# Fitting a minibinder to ribosomal protein bL21

The binder covered a largely strand-built surface of bL21, a protein of the large ribosomal subunit, here from Chloroflexota. This surface combined nonpolar side chains, polar side chains and exposed backbone. The binder, a helical protein of 92 residues, met it with helices 1, 2 and 5.

Target sequence: MKYAIIQSGGKQYRCEEGTTIEVDRLPVAAGAAHTFTDVLLVADEGNVKVGTPTVAGAQVTATALEEFKAPKVVAFRYKAKERQRKKRGHRQIYTRLKIEQIAE

Starting binder sequence: SEAEQAFEQADETAGKSLLALKSSFVAVFIMVAEDKEDLKELRRVVTRVLKRIKRKSAIRFAKRFIKIVSKAIEKGRADEEDLDEANELRNQ

Modelled complex:
């Protein structure tokens, strides 16, 4: 099995080819390709390379699928409210990506 | 095994820079998050590194990182809160 751990937006994510991940918002349009070069670790068929801090020459390519806002964890309470105070209800925006290839 | 290779490389990398130390240990923590015995070994490796590092900021990171890993060991795995806490520590 081949996987990598990347850094994006100050966070780290595990990536496997053909899977999706959800990362903090990136400035990429739906359908656009995006390449991660901050690859911190690659594992391939039992062989591991750990970056110092990055694995030189490693890349993860992905296709942006969509942006979405995370639901508020506490609750969805729509029925009795027509408008909420937007300043208190900050919701983080995420980008969903399909992982296409891990190259080393 | 993959975990053994990762531990050896993180141990060797820890002396190269503060960023390399932080990045490598957090990446390995994510890699072994679901295995209690590998989490214990990660703690042993970080503890060994702590004995030889001299930079104050690296010592501070290692001590706090050991606490995060120890909480995951008590649970038997690192959950999302543990991984988020480690990532936040790395970013300080």
């Amino acid at each position: 099995m081949k996987y990598a751990i990347i850094q994006s937006g100050g966070k780290q994510y595990r990536c496997e080819e053909g899977t999706t991940i959800e990362v903090d918002r990136l400035p990429v349009a739906a359908g656009a390709a995006h390449t991660f070069t901050d690859v911190l670790l690659v594992a391939d068929e039992g062989n591991v390379k750990v970056g110092t801090p990055t694995v030189a020459g490693a890349q993860v390519t992905a296709t942006a699928l969509e942006e979405f806002k995370a639901p508020k964890v506490v609750a969805f309470r729509y029925k009795a409210k027509e408008r909420q105070r937007k300043k208190r209800g900050h919701r983080q925006i995420y980008t969903r990506l399909k992982i296409e290839q891990i190259a080393e | 095994s993959e975990a053994e290779q990762a531990f050896e490389q993180a141990d060797e990398t820890a002396g190269k820079s503060l960023l390399a130390l932080k990045s490598s240990f957090v990446a390995v923590f994510i890699m072994v998050a679901e295995d209690k015995e590998d989490l214990k070994e990660l703690r042993r490796v970080v503890t060994r590194v702590l004995k030889r590092i001299k930079r104050k900021s690296a010592i501070r990171f290692a001590k706090r990182f050991i606490k995060i890993v120890s909480k995951a060991i008590e649970k038997g795995r690192a959950d999302e809160e543990d991984l988020d806490e480690a990532n936040e520590l790395r970013n300080q």

Every structure and every change in binding described here came from computation rather than measurement. Each design made one replacement in the parent sequence, meaning the best binder up to that point.

## 1. K16->E

Binder K16, in helix 1, packed against T52 in a target loop. The K16->E variant was predicted to be destabilizing for binding, and it was set aside. Glutamate only grazed T52. Its shorter chain probably offered less nonpolar surface than lysine's, although the reversed charge may also have mattered.

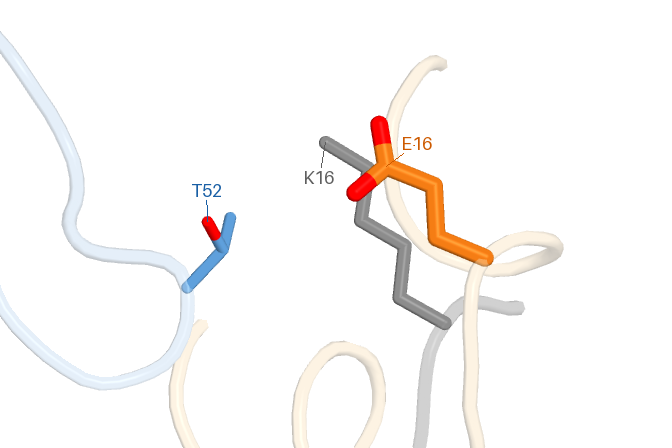
K16->E beside target T52, with the old side chain in gray, the new one in orange and target residues in blue. Here and below, any dashes link polar atoms that lie close in one sampled model; the text goes by what most predictions agree on, which may be fewer bonds.

## 2. Q9->W

Binder Q9, also in helix 1, hydrogen-bonded to the backbone of target V48 and V50 and packed against V50. Predicted binding worsened sharply with Q9->W. No reliable bound arrangement emerged. A glutamine amide can both donate and accept hydrogen bonds along a strand edge, which a bulky indole probably could not reproduce.

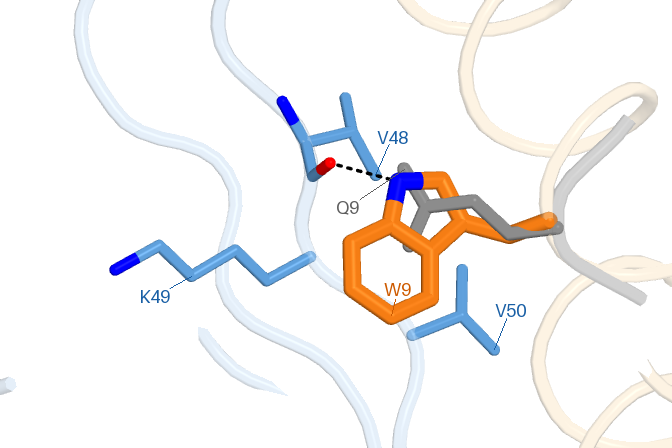
Q9->W with target V48, K49 and V50.

## 3. Q5->Y

One helical turn earlier, binder Q5 hydrogen-bonded to the backbone of target G46 and V48. Binding after Q5->Y was expected to be greatly reduced. The placement of the binder was uncertain, but a plausible explanation is that tyrosine's rigid ring could not put its hydroxyl where the amide had been.

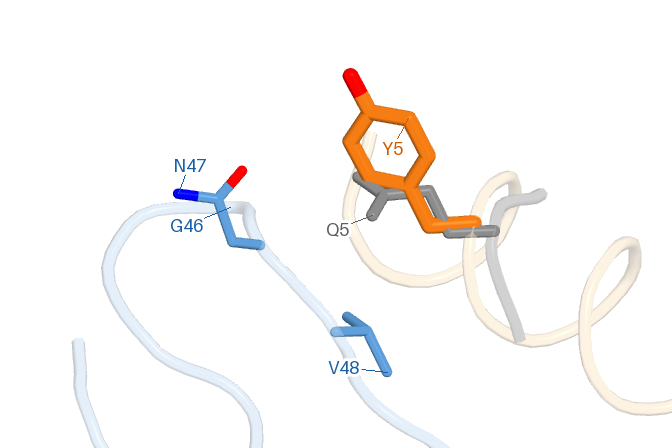
Q5->Y with target G46, N47 and V48.

## 4. L19->Q

Binder L19, in helix 2, rested on P53 in a target loop. The L19->Q replacement was predicted to destabilize binding. Glutamine made no lasting target contact, binder K16 left target T52, and binder N87 lost its hydrogen bond to the backbone of target G10. A polar amide was probably a poorer partner than leucine for the nonpolar proline ring.

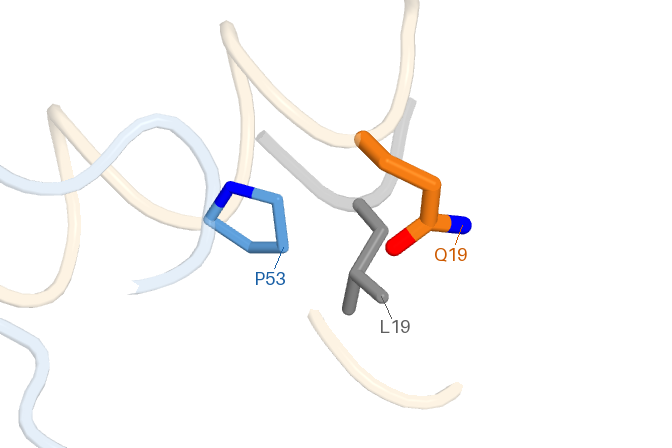
L19->Q beside target P53.

## 5. A6->E

Binder A6, in helix 1, lay in light contact with target V48 and V50. With A6->E, the predicted verdict was much worse binding. The complex could not be modelled with confidence. Glutamate would have brought extra bulk and a charge against the valines, and either could have been costly.

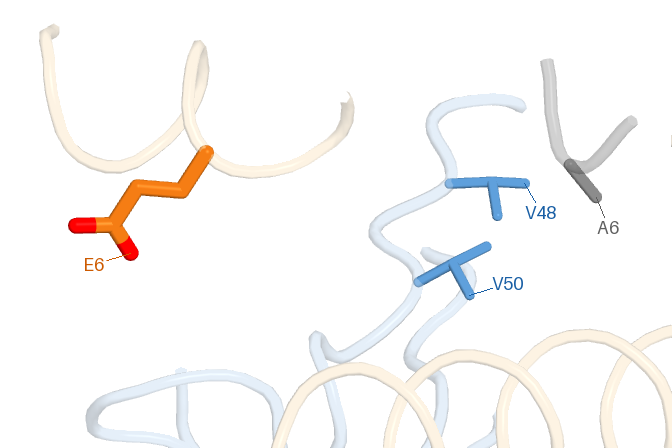
A6->E laid onto the parent's pose, with target V48 and V50.

## 6. A27->Y

Binder A27, in helix 2, packed against I5 and L41 on the target's strands. Modelled binding fell steeply after A27->Y, and no dependable pose was found. Where a methyl group already reached the target, an aromatic ring probably had too little room. The parent sequence remained the starting binder.

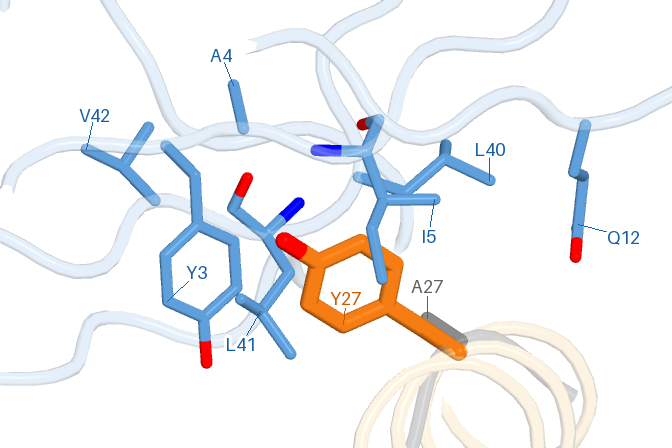
A27->Y laid onto the parent's pose, with target residues including I5, Q12, L40 and L41.

## 7. R90->E

Binder R90, in helix 5, hydrogen-bonded to target Q7. The R90->E variant was predicted to be stabilizing for binding, and it became the parent sequence.

E90 hydrogen-bonded to target Q12. Elsewhere, binder E2 gained a hydrogen bond to target Y3, and binder Q5 packed against target V48. Binder S23 eased away from target P53, and binder N87 lost its bond to the target's G10 backbone. A negative charge may have suited a region containing target K11 and R14, but the scattered changes suggest that a small shift of the whole binder also contributed.

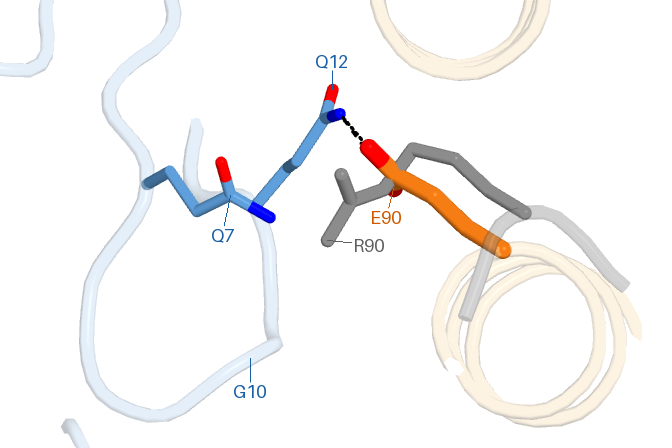
R90->E with target Q7, G10 and Q12.

## 8. N87->D

In the new parent, binder N87 of helix 5 packed against target K11 and hydrogen-bonded to the backbone of target Q12. Predicted binding worsened greatly with N87->D. Aspartate kept the packing but lost the hydrogen bond. It has nearly the shape of asparagine but cannot donate a hydrogen bond, which may explain why even a neighboring lysine did not compensate.

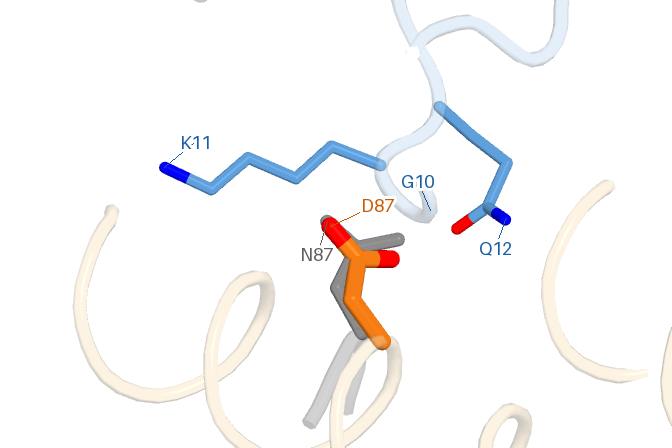
N87->D with target G10, K11 and Q12.

## 9. L19->M

This design returned to binder L19 and its packing against target P53. Binding after L19->M was predicted to be essentially unchanged, and leucine was retained. Methionine only brushed the proline. Taken with the glutamine result, this suggested that nonpolar character mattered more here than an exact fit.

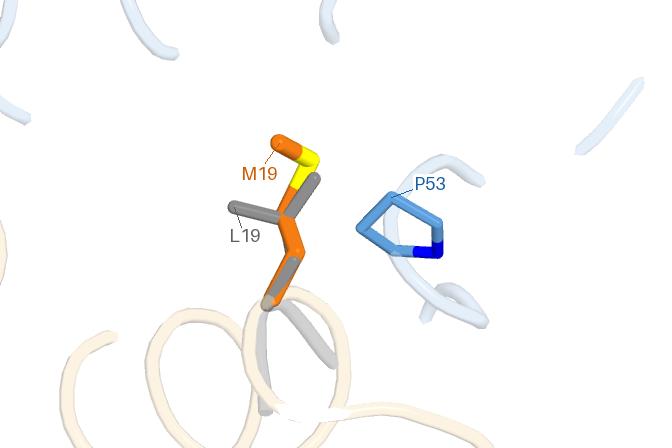
L19->M beside target P53.

## 10. Q9->T

Binder Q9 still bonded to the backbone of target V48 and V50, and in this parent it packed against both K49 and V50. The Q9->T variant was computed to be strongly destabilizing for binding, with no well-defined pose. Threonine is polar, but probably too short to reach the strand backbone. Its branching close to the main chain is also unfavorable in helices.

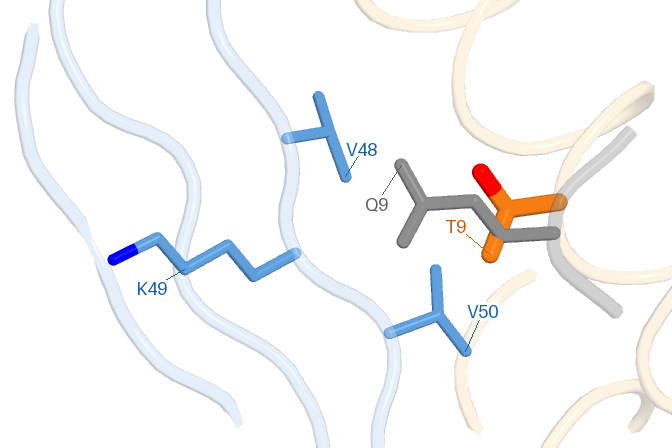
Q9->T with target V48, K49 and V50.

## 11. I30->W

Binder I30, in helix 2, packed against target I5 and Q12. The predicted verdict for I30->W was weaker binding. Tryptophan kept those contacts and extended to target Y13 and R14, while binder N87 gained packing against target Q12. The added contacts did not explain the decline, though the large ring may have fitted with some strain.

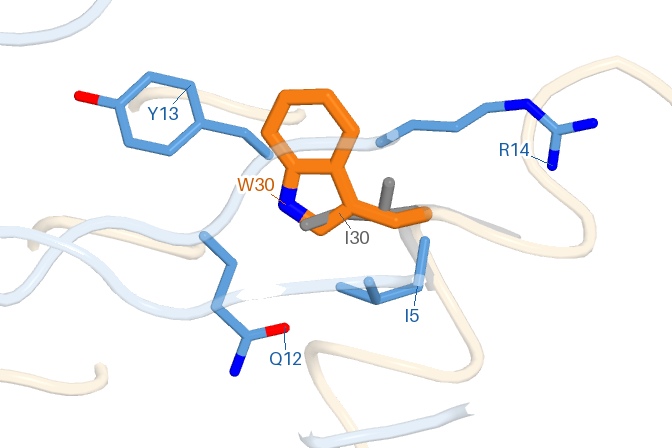
I30->W with target I5, Q12, Y13 and R14.

## 12. A6->V

Binder A6 again lay lightly against target V48 and V50. Binding after A6->V was expected to drop heavily, and the binder could not be placed reliably. Valine carries no charge, so bulk was the likeliest problem it shared with glutamate. Alanine may have let helix 1 approach closely enough for binder Q5 and Q9 to reach the target backbone.

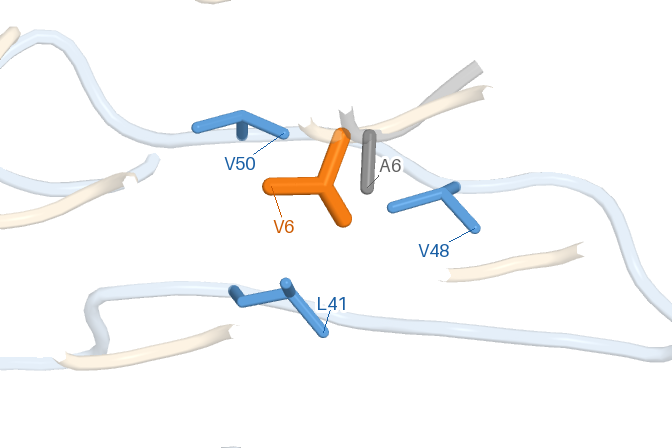
A6->V with target L41, V48 and V50.

## 13. S23->R

Binder S23, in helix 2, made only glancing contact with target Q12, L40 and P53. The S23->R replacement was predicted to stabilize binding, and it joined R90->E in the parent sequence.

R23 hydrogen-bonded to target Q7 and packed against Q7, L40 and P53, while its backbone bonded to target Q12. Arginine probably filled space that serine had left open, with its long stem lying on nonpolar groups and its tip finding a polar partner.

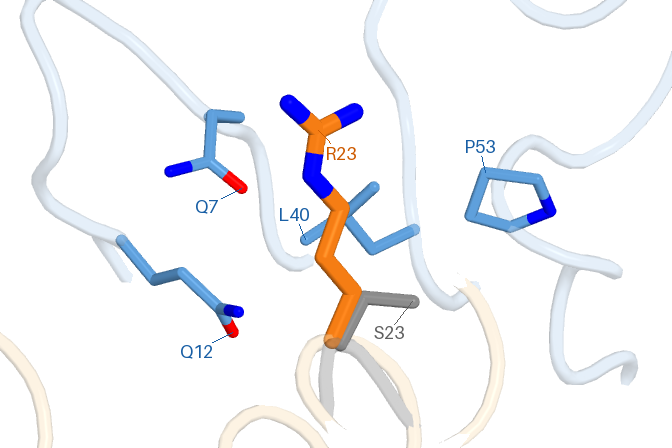
S23->R with target Q7, Q12, L40 and P53.

## 14. M31->I

Binder M31, in helix 2, packed against target Y3 and L41. Predicted binding worsened with M31->I. Isoleucine kept both partners and added target I5, and binder A20 gained contact with target P53. However, binder E2 lost its hydrogen bond to the target's G46 backbone, and binder E90 lost one that it made to target Q7 in this parent. The branched side chain may have nudged the binder out of a position that flexible methionine allowed.

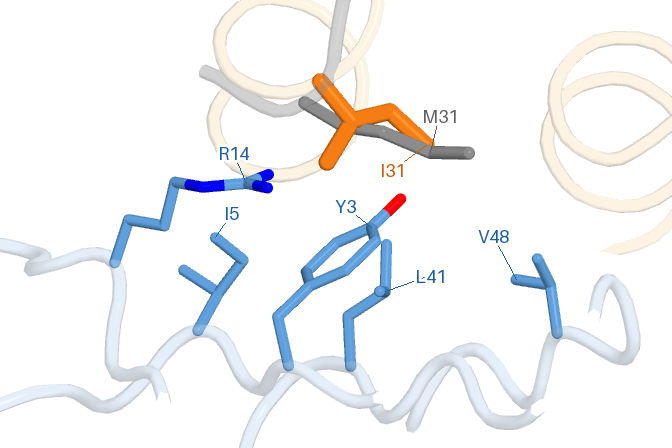
M31->I with target Y3, I5, R14, L41 and V48.

## 15. A6->V

This replacement was repeated in the parent carrying R23, where binder A6 still just reached target V48 and V50. Modelled binding after A6->V was greatly reduced. This time valine could be seen packing against both target residues, but binder Q5 lost its packing on target V48, binder Q9 its packing on target K49, and binder E90 its bond to target Q7. That pattern supported the idea that extra bulk displaced helix 1.

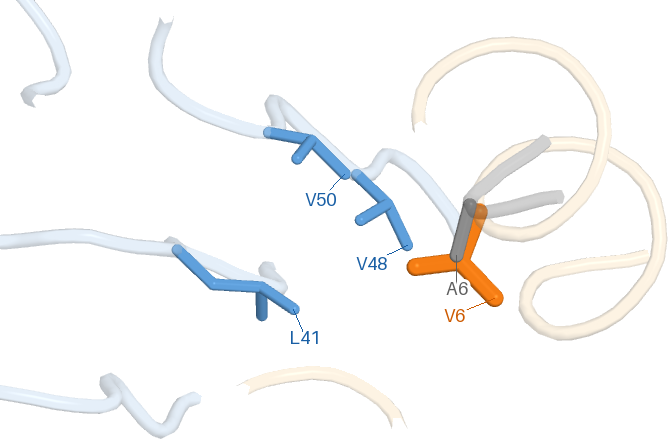
A6->V in the parent carrying R23, with target L41, V48 and V50.

## 16. Q9->I

Binder Q9 continued to bond to the backbone of target V48 and V50 and to pack against K49 and V50. The Q9->I variant was predicted to be severely destabilizing for binding. Isoleucine held only the packing on V50, and hydrogen bonds from binder E2 to target Y3 and from binder E90 to target Q7 also disappeared. With aromatic, short polar and aliphatic replacements all faring poorly, the position appeared to need glutamine's combination of reach and hydrogen bonding.

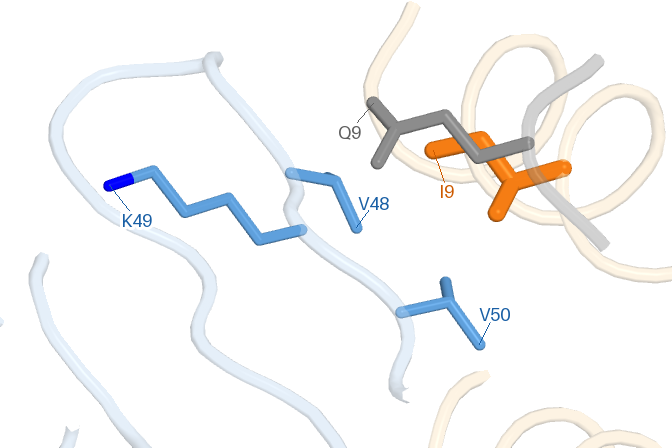
Q9->I with target V48, K49 and V50.

## 17. R77->K

Binder R77 sat in a loop and had no persistent contact with the target. Predicted binding held steady with R77->K, and arginine was retained. Lysine likewise stayed clear of the target, as might be expected for an exchange that preserved charge away from the interface.

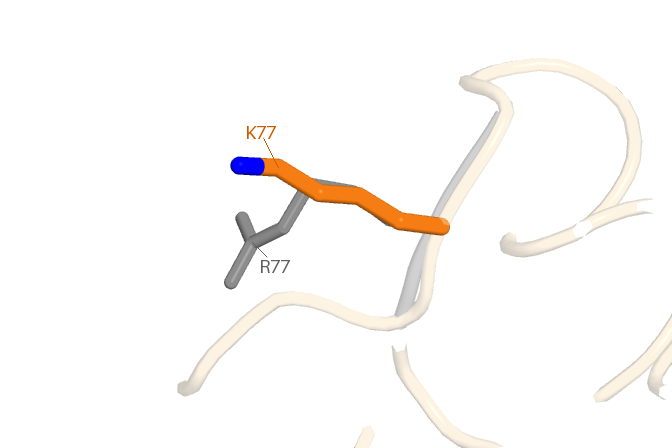
R77->K, with no target residue near enough to be drawn.

## What the target asked of a binder

The best design was the thirteenth, carrying S23->R/R90->E. It was predicted to bind far better than the starting binder, and its interface was modelled with confidence.

Final binder sequence: SEAEQAFEQADETAGKSLLALKRSFVAVFIMVAEDKEDLKELRRVVTRVLKRIKRKSAIRFAKRFIKIVSKAIEKGRADEEDLDEANELENQ

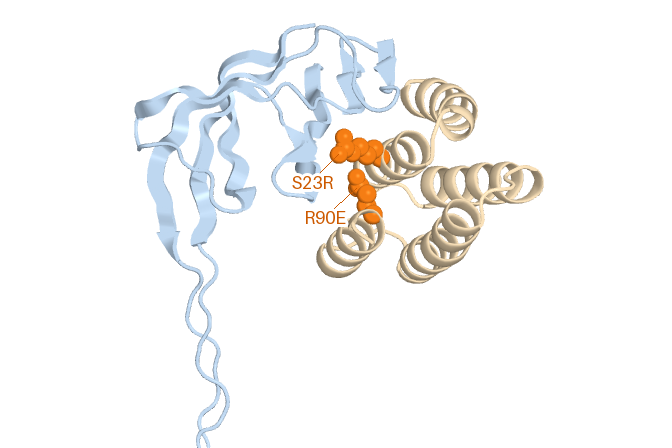
The final complex, with the target in pale blue, the binder in pale orange and the side chains changed by S23->R/R90->E as orange spheres.

Along the target's G46 to V50 stretch, the predictions favored glutamines at binder positions 5 and 9 to hydrogen-bond with the backbone, and a small alanine at position 6. Over target Y3, I5 and L41, they favored the existing nonpolar set of binder A27, I30 and M31. At the target's T52 and P53 loop, they preferred lysine to glutamate at binder position 16, and leucine or methionine at 19.

Around target Q7 and Q12, the predictions favored well-placed polar groups: a long arginine at binder position 23, glutamate at 90 and the neutral amide of asparagine at 87. Binder E2, T13, V26 and N91 also contacted the target, but were never varied.

The predictions argued against added bulk at binder positions 6, 27 and 30, isoleucine at 31, a polar amide at 19, and loss of the amides at 5, 9 and 87. Extra contact alone was a poor guide. A larger side chain was favored where there seemed to be space to fill and the surrounding hydrogen bonds survived.